# Nanobody design against ribosomal protein uS9

The chosen site on small ribosomal subunit protein uS9 mixed nonpolar side chains from helices and strands with acidic residues and exposed loop backbone. A nanobody had to cover the greasy surface while leaving the polar groups with partners or access to water. All structures and effects described here were computed, by predicting each complex and evaluating its interface, and none was measured.

Target sequence: MIAVKKDKINGDALGTGRRKSSVARVRVRPGSGKITINGKSIEEYFVNDQHRYAITETLEAAGLTESVDLLIRVSGGGMTGQAGAVRMGLARALCSHDEALHDPMREGSFLTRDSRMKERKKPGLRGARRGVQFSKR

Starting nanobody: QVQLQESGGGLVQAGGSLRLSCKASGIDFRRFIGTWYRQAPGKERELVALILGPSVPSTVDSVKGRFTISRDNVQNTVYLEMNNLKPEDTAVYYCNARQAFLGDDYWGQGTQVTVSS

Folding the sequences together gives this model.
Amino acid sequence: MIAVKKDKINGDALGTGRRKSSVARVRVRPGSGKITINGKSIEEYFVNDQHRYAITETLEAAGLTESVDLLIRVSGGGMTGQAGAVRMGLARALCSHDEALHDPMREGSFLTRDSRMKERKKPGLRGARRGVQFSKR
Amino acid sequence: QVQLQESGGGLVQAGGSLRLSCKASGIDFRRFIGTWYRQAPGKERELVALILGPSVPSTVDSVKGRFTISRDNVQNTVYLEMNNLKPEDTAVYYCNARQAFLGDDYWGQGTQVTVSS
Repeated sequence: MIAVKKDKINGDALGTGRRKSSVARVRVRPGSGKITINGKSIEEYFVNDQHRYAITETLEAAGLTESVDLLIRVSGGGMTGQAGAVRMGLARALCSHDEALHDPMREGSFLTRDSRMKERKKPGLRGARRGVQFSKR
Repeated sequence: QVQLQESGGGLVQAGGSLRLSCKASGIDFRRFIGTWYRQAPGKERELVALILGPSVPSTVDSVKGRFTISRDNVQNTVYLEMNNLKPEDTAVYYCNARQAFLGDDYWGQGTQVTVSS
């Protein structure tokens, strides 16, 4: 099976991620591994190694290290929240072009916005009437 | 040139175990999603398991708890450990290496697994 689902609607893969009050918009295109965040390199924007790893780990998971360029706009919250938002936005961009990745990305916590934070609220409040709207930090 | 070489298939009794290996050359498996598919006679090829680059494994429901996918980055090899095999697992098993988004992928030639009653 060599056919790739054509995903070149506009040539780039796009995704939006959120973590706490941070929002990231991630654009993925074929390239050489250049990561630009709010006009800066990843090393300039995220000085903390763990924040950078959150992003590069996602590329490694998808087999894309050094194969794509990332153009990222991120705002709101602190640096840890922004790194998480970028991680989620990148995973979502990739899943939009390869749906087989969705479950593995969720299982690897690339798509999870707030699995630990939902425990701040009173247990049992949600019942079925809530749907998927989580309002937690 | 890229090659994926499967090994480890064979004939086994129900309840038995096999370990499939997929050794890559010409690519660094760390830069690809490692995947196992299988195809039984008269059926469509189906996904069995995949592993994301930093070793995040995932298996389909029908083999969950029985099959384990893993990766050895030093040996450039992806494994499928198959336990508690059932006759329904009889198929040709194919290794695949692919990149999300970019679209190119590579396939091995397949290895036969036969599980007798």

Residues are numbered sequentially along each chain, without an antibody numbering scheme. Every swap was in the binder, and each step was made on and compared with the baseline, the best design up to that point.

## CDR3 and the neighbouring CDR2

The first step, A100->I/D104->L in CDR3, was predicted to stabilize the complex and became the baseline. Binder A100 had made a backbone hydrogen bond with target A62. In a shifted pose, I100 instead lay against target L64, L94 and D98. Binder D104 had no lasting contact, and its replacement only grazed target K5. Filling nonpolar space at position 100 was a plausible source of the gain, but neither swap was tested alone.

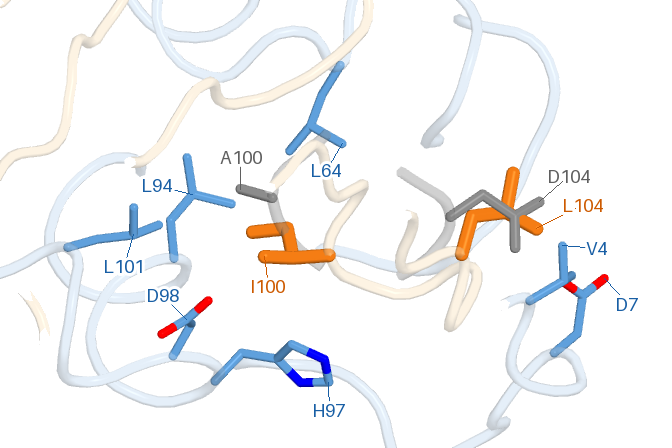
A100->I/D104->L, with old side chains in gray, new ones in orange and target residues, including L64, L94 and D98, in blue. Throughout, dashed lines are the polar contacts of just the one model drawn; the text counts only contacts that most of the models share.

With L52->I/F101->L, predicted binding fell sharply. In CDR2, L52 had rested on target A61, P104 and M105, while F101 in CDR3 had covered a patch including target V28, V68 and L94. The variant could not be placed reliably, and this step could not show which swap was responsible.

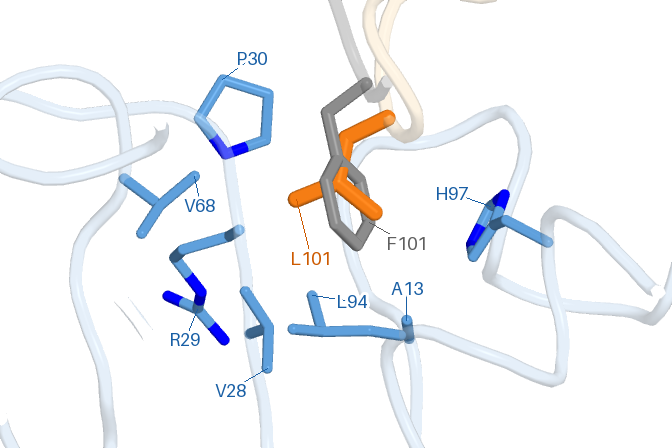
F101->L near target V28, V68, L94 and H97.

F101->I improved predicted binding and was carried forward. Isoleucine kept the ring's contacts with target V28, P30, V68, L94 and H97, along with the backbone hydrogen bond to H97. It gave up target A13 and L64 and picked up R29. The patch evidently did not require an aromatic ring, and a compact branched side chain may have fitted it more comfortably.

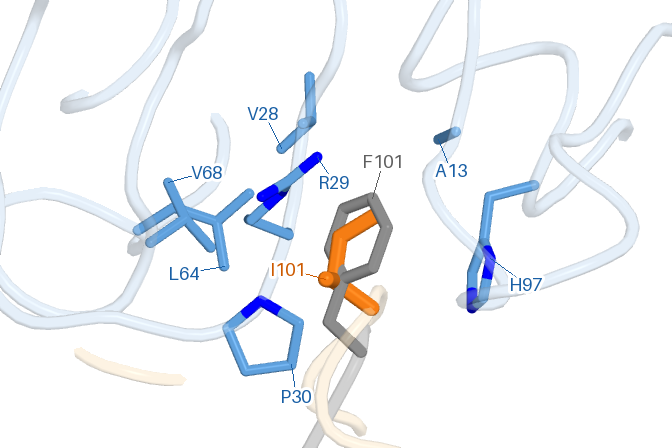
F101->I beside target V28, R29, P30, V68 and H97.

The pair S58->T/R98->K was predicted to destabilize the complex. In CDR2, threonine preserved serine's contact with target P104 and its hydrogen bond to E107. In CDR3, lysine preserved the salt bridge to target D98. Binder L50 did lose touch with target A100, but the contacts offered little explanation and did not single out either swap.

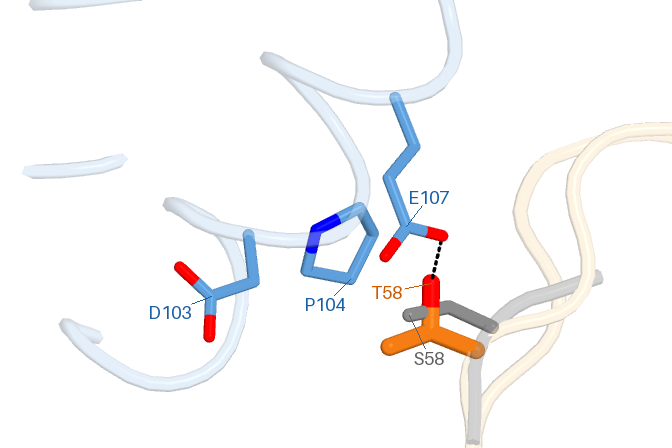
S58->T next to target D103, P104 and E107.

Predicted binding was essentially unchanged by L102->T in CDR3. Leucine had leaned on target P30, whereas threonine touched S67, and binder Q99 gained contact with target L64 and a hydrogen bond to S67. The losses and gains may have cancelled, and the baseline kept leucine.

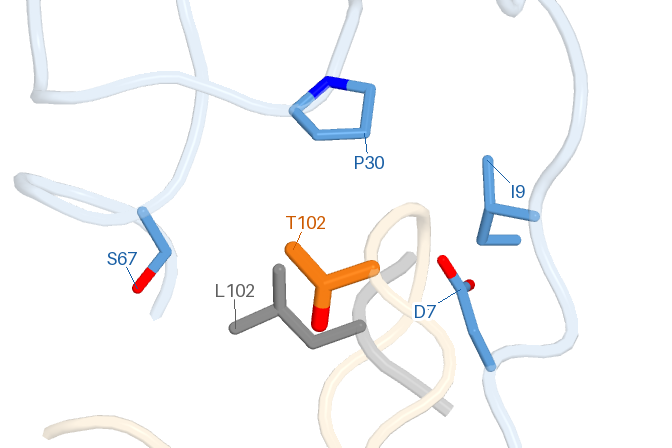
L102->T near target P30 and S67.

On its own, L52->I was predicted to destabilize the complex severely. Leucine's CDR2 contacts with target A61, P104 and M105 gave way to a model with no dependable binding position. Isoleucine has the same volume but branches closer to the backbone, which suggested a strict requirement for shape. This swap could account for the earlier result with F101->L, leaving the merit of leucine at 101 unknown.

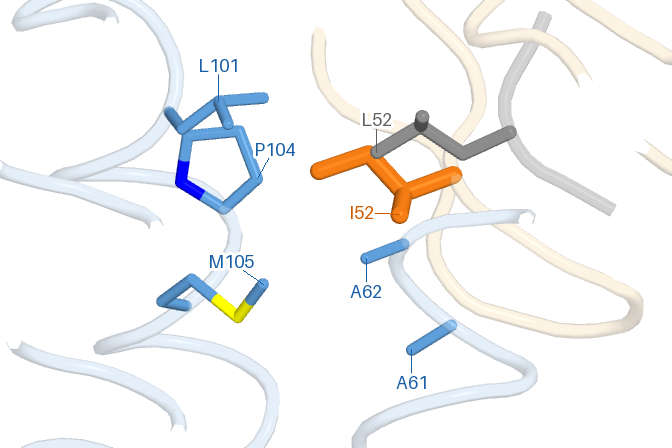
L52->I among target A61, A62, L101, P104 and M105.

L102->S made no appreciable difference to predicted binding. Serine lost the contact with target P30 and formed no stable replacement, while binder I100 moved off target L101. With both small polar residues tolerated, this CDR3 position appeared to contribute little.

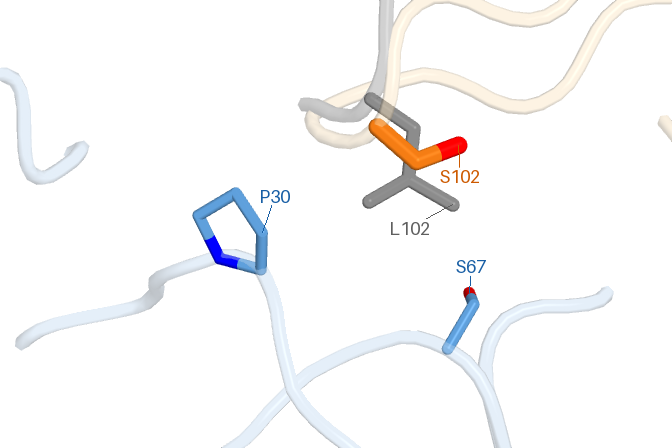
L102->S with target P30 and S67.

## CDR1 and CDR2 along the target's polar surface

R31->S in CDR1 left predicted binding about level. Arginine had brushed target G63, T65 and S67, and serine only skimmed G63. Such light contacts probably left little to lose by removing the long, charged side chain.

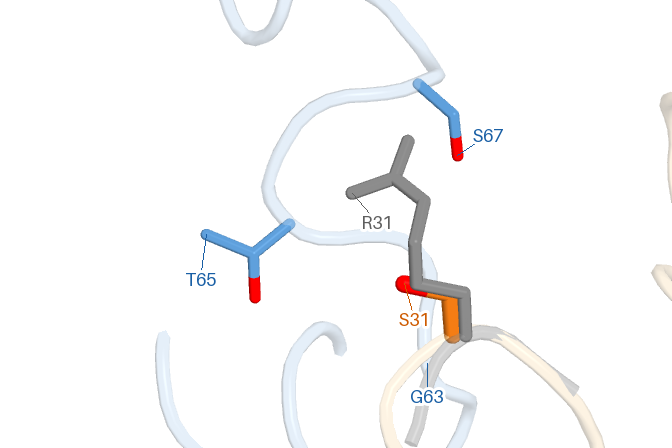
R31->S near target G63, T65 and S67.

For P57->G in CDR2, the prediction was also neutral. Both residues made only glancing contact with target E107. Glycine allows far more backbone freedom than proline, so the loop apparently did not depend on rigidity here.

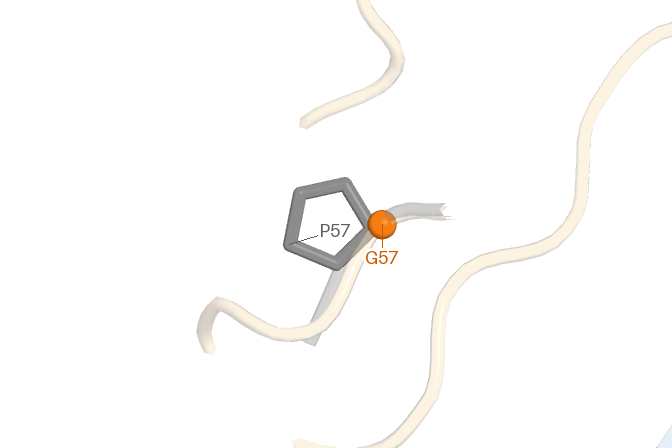
P57->G, with no target residue close enough to be drawn.

Predicted binding was reduced by R30->N in CDR1. Both side chains lay just within reach of target G63, and the visible changes were in CDR3. The backbone hydrogen bond to target H97 passed from binder I101 to I100, which also lost contact with target L64. The swap may have acted indirectly on how the loops sat.

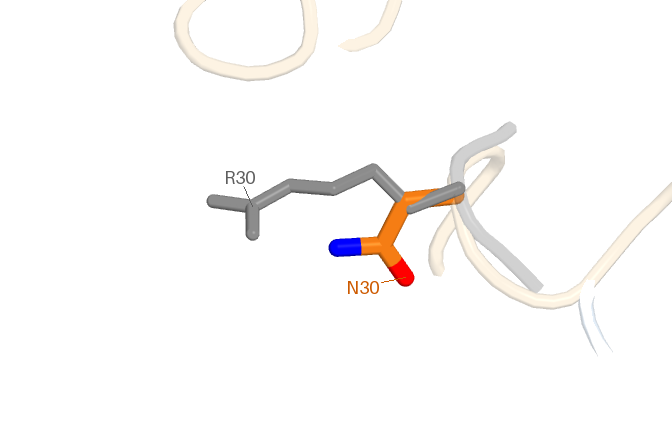
R30->N, with no target residue near enough to appear.

R30->Y was likewise predicted to destabilize the complex. Tyrosine grazed target E60 as well as G63, which did not explain the loss. Both replacements removed a positive charge, so longer-range attraction to acidic target residues such as E60 was one possible role for the arginine.

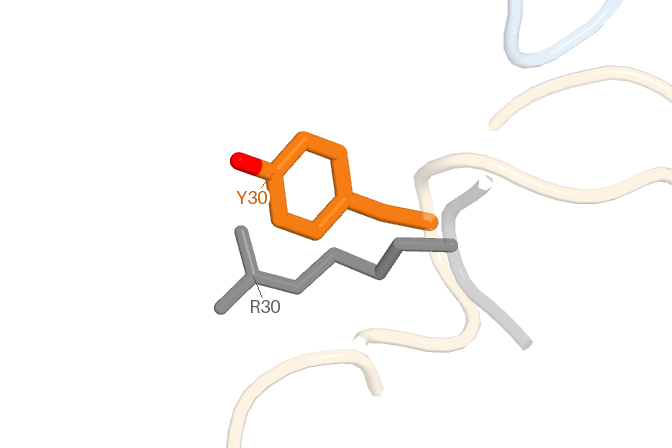
R30->Y, shown without target residues because none lies close enough.

## The target's helices and adjoining loops

R98->Q in CDR3 greatly reduced predicted binding. Arginine had formed a salt bridge with target D98, and without it the model found no convincing arrangement of the two proteins. Glutamine can donate hydrogen bonds but carries no charge, suggesting that the ion pair helped anchor the loop.

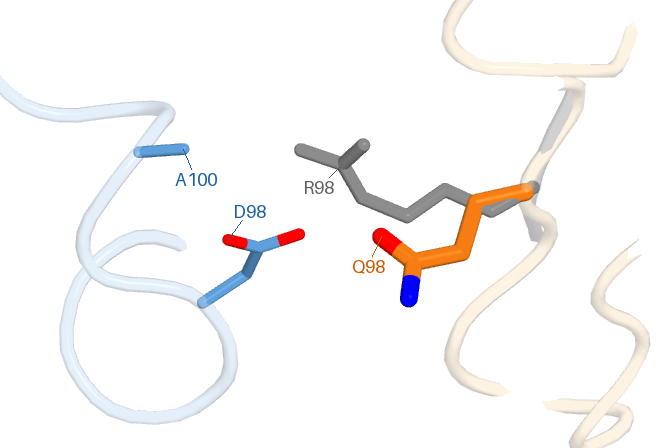
R98->Q laid onto the baseline's pose, with target D98 and A100.

A large predicted destabilization followed L50->W/L52->D in CDR2. The two leucines had covered adjoining helical surface, L50 on target A100, L101 and P104, and L52 on A61, P104 and M105. The variant's placement was unreliable. Tryptophan could have crowded the helix, and aspartate would have put a charge against nonpolar groups, but their effects were not separated.

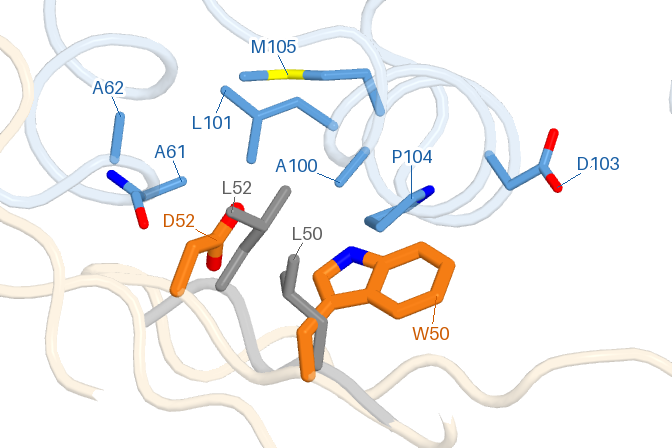
L50->W/L52->D superimposed on the baseline's pose, near target A61, L101, P104 and M105.

I33->L in CDR1 lowered predicted binding. Isoleucine had touched both target A62 and L101, but leucine retained only L101. Binder L52 took up contact with A62, apparently without compensating. Here the branch near the backbone seemed to suit the available space.

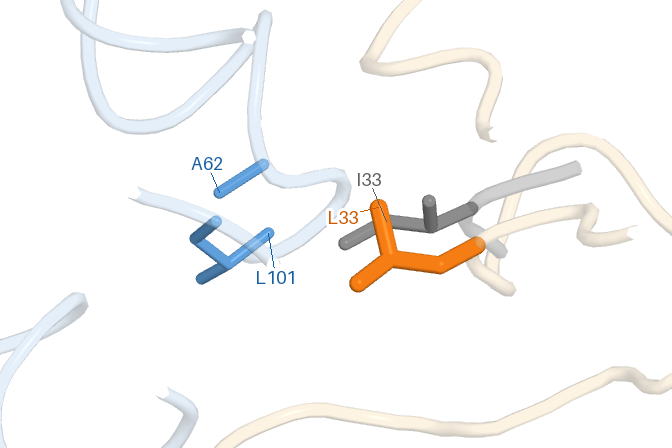
I33->L beside target A62 and L101.

L52->V was predicted to be strongly destabilizing, and the model no longer settled on a trustworthy complex. Valine is shorter than leucine and, like isoleucine, branches at its first side-chain carbon. It probably could not span target A61, P104 and M105 as the CDR2 leucine had.

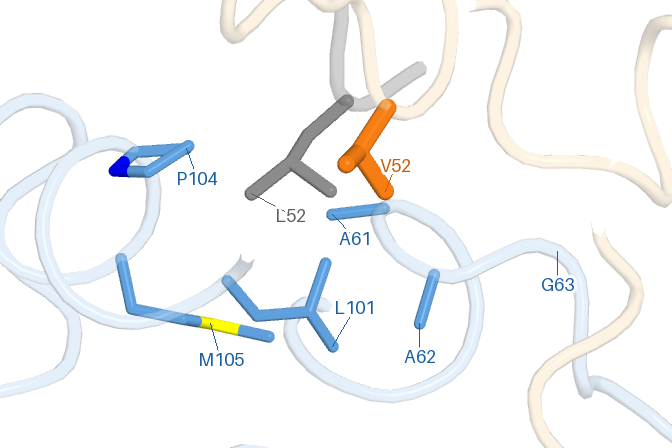
L52->V overlaid on the baseline's pose, with target A61, P104 and M105.

Q99->K in CDR3 was predicted to stabilize the complex and gave a new baseline. Glutamine had only skimmed target S67, whereas lysine hydrogen-bonded to S67 and to the backbone of G63. Binder L102 also gained contact with S67, while I100 lost target L101. Lysine's flexible reach and charged donor group plausibly suited the oxygens along this target loop.

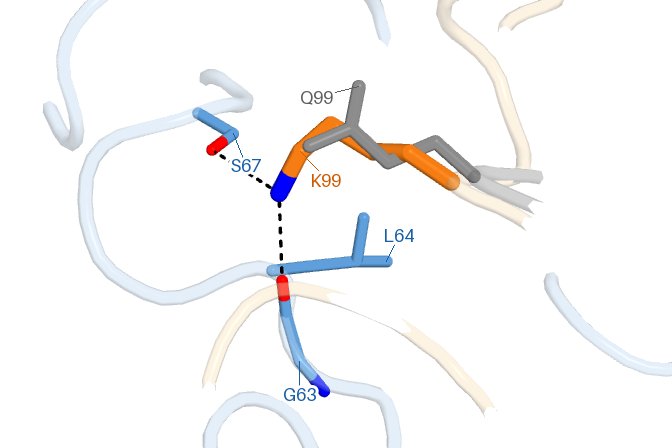
Q99->K near target G63, L64 and S67.

Predicted binding dropped steeply with L52->I/I100->Y. The step replaced both the CDR2 leucine and the CDR3 isoleucine that had nestled against target L64, L94, H97 and D98, and it yielded no reliable binding geometry. Tyrosine might have been too bulky, but L52->I had already been highly damaging alone, so no conclusion about tyrosine followed.

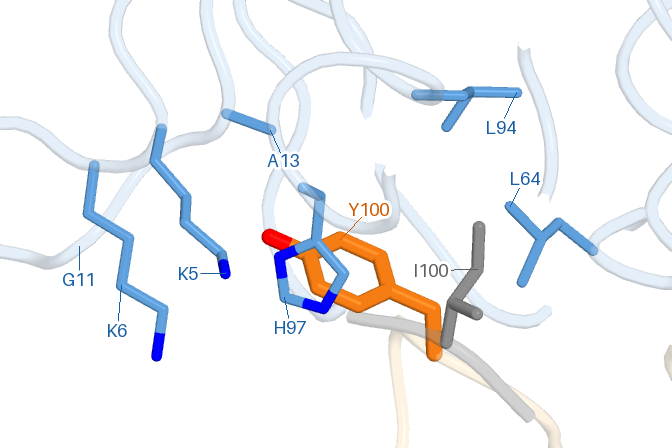
I100->Y placed on the baseline's pose, near target L64, L94 and H97.

L52->F also caused a large reduction in predicted binding. The ring kept leucine's contacts with target A61, P104 and M105 and added A62, L101 and F110. However, binder I33 lost target A62, K99 lost its hydrogen bond to S67, and I100 lost H97. The larger CDR2 side chain seemed to gain its contacts by disturbing the fit of the other loops.

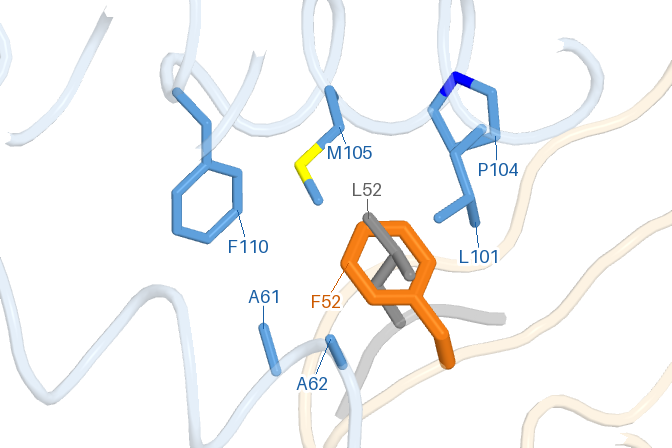
L52->F among target A61, A62, L101, P104, M105 and F110.

## The final complex

The best design carried Q99->K/A100->I/F101->I/D104->L, all in CDR3. Its predicted binding was greatly improved over the start, and its interface was modelled with confidence. That model also showed a hydrogen bond from binder R31 to target S67 and a salt bridge from framework K64 to target E107.

Final nanobody: QVQLQESGGGLVQAGGSLRLSCKASGIDFRRFIGTWYRQAPGKERELVALILGPSVPSTVDSVKGRFTISRDNVQNTVYLEMNNLKPEDTAVYYCNARKIILGLDYWGQGTQVTVSS

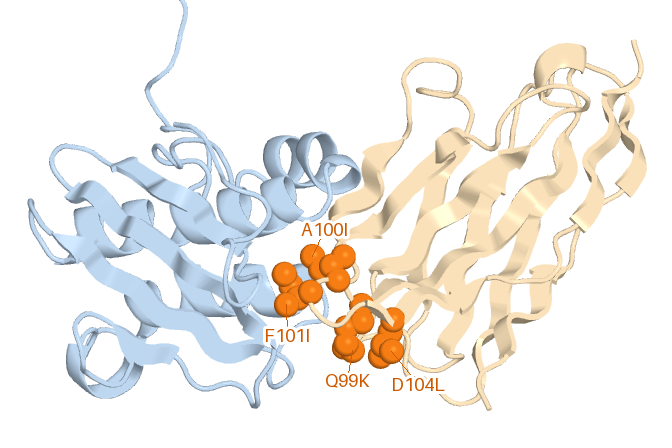
The whole final complex, with the target in pale blue, the binder in pale orange and the side chains that differ from the start as orange spheres.

## What this target wants from a binder

The predictions favored closely fitted aliphatic side chains on two nonpolar patches. On the helical face around target A61, A62, L101, P104 and M105, these were binder L52 and I33, with L50 alongside. On the patch around target V28, L64, V68, L94 and H97, the best design used isoleucine at binder positions 100 and 101, although only the swap at 101 was isolated.

Around those patches, the predictions favored positive side chains: binder R98 paired with target D98, K99 donating hydrogen bonds to target G63 and S67, and R30, whose role was less clear. Binder positions 31, 57 and 102 tolerated the smaller residues tried.

The changes to avoid were removing the charge at binder position 30 or 98, exchanging I33 for leucine and, above all, replacing L52. Smaller, larger and differently branched residues there all greatly reduced predicted binding, even when they touched more of the target.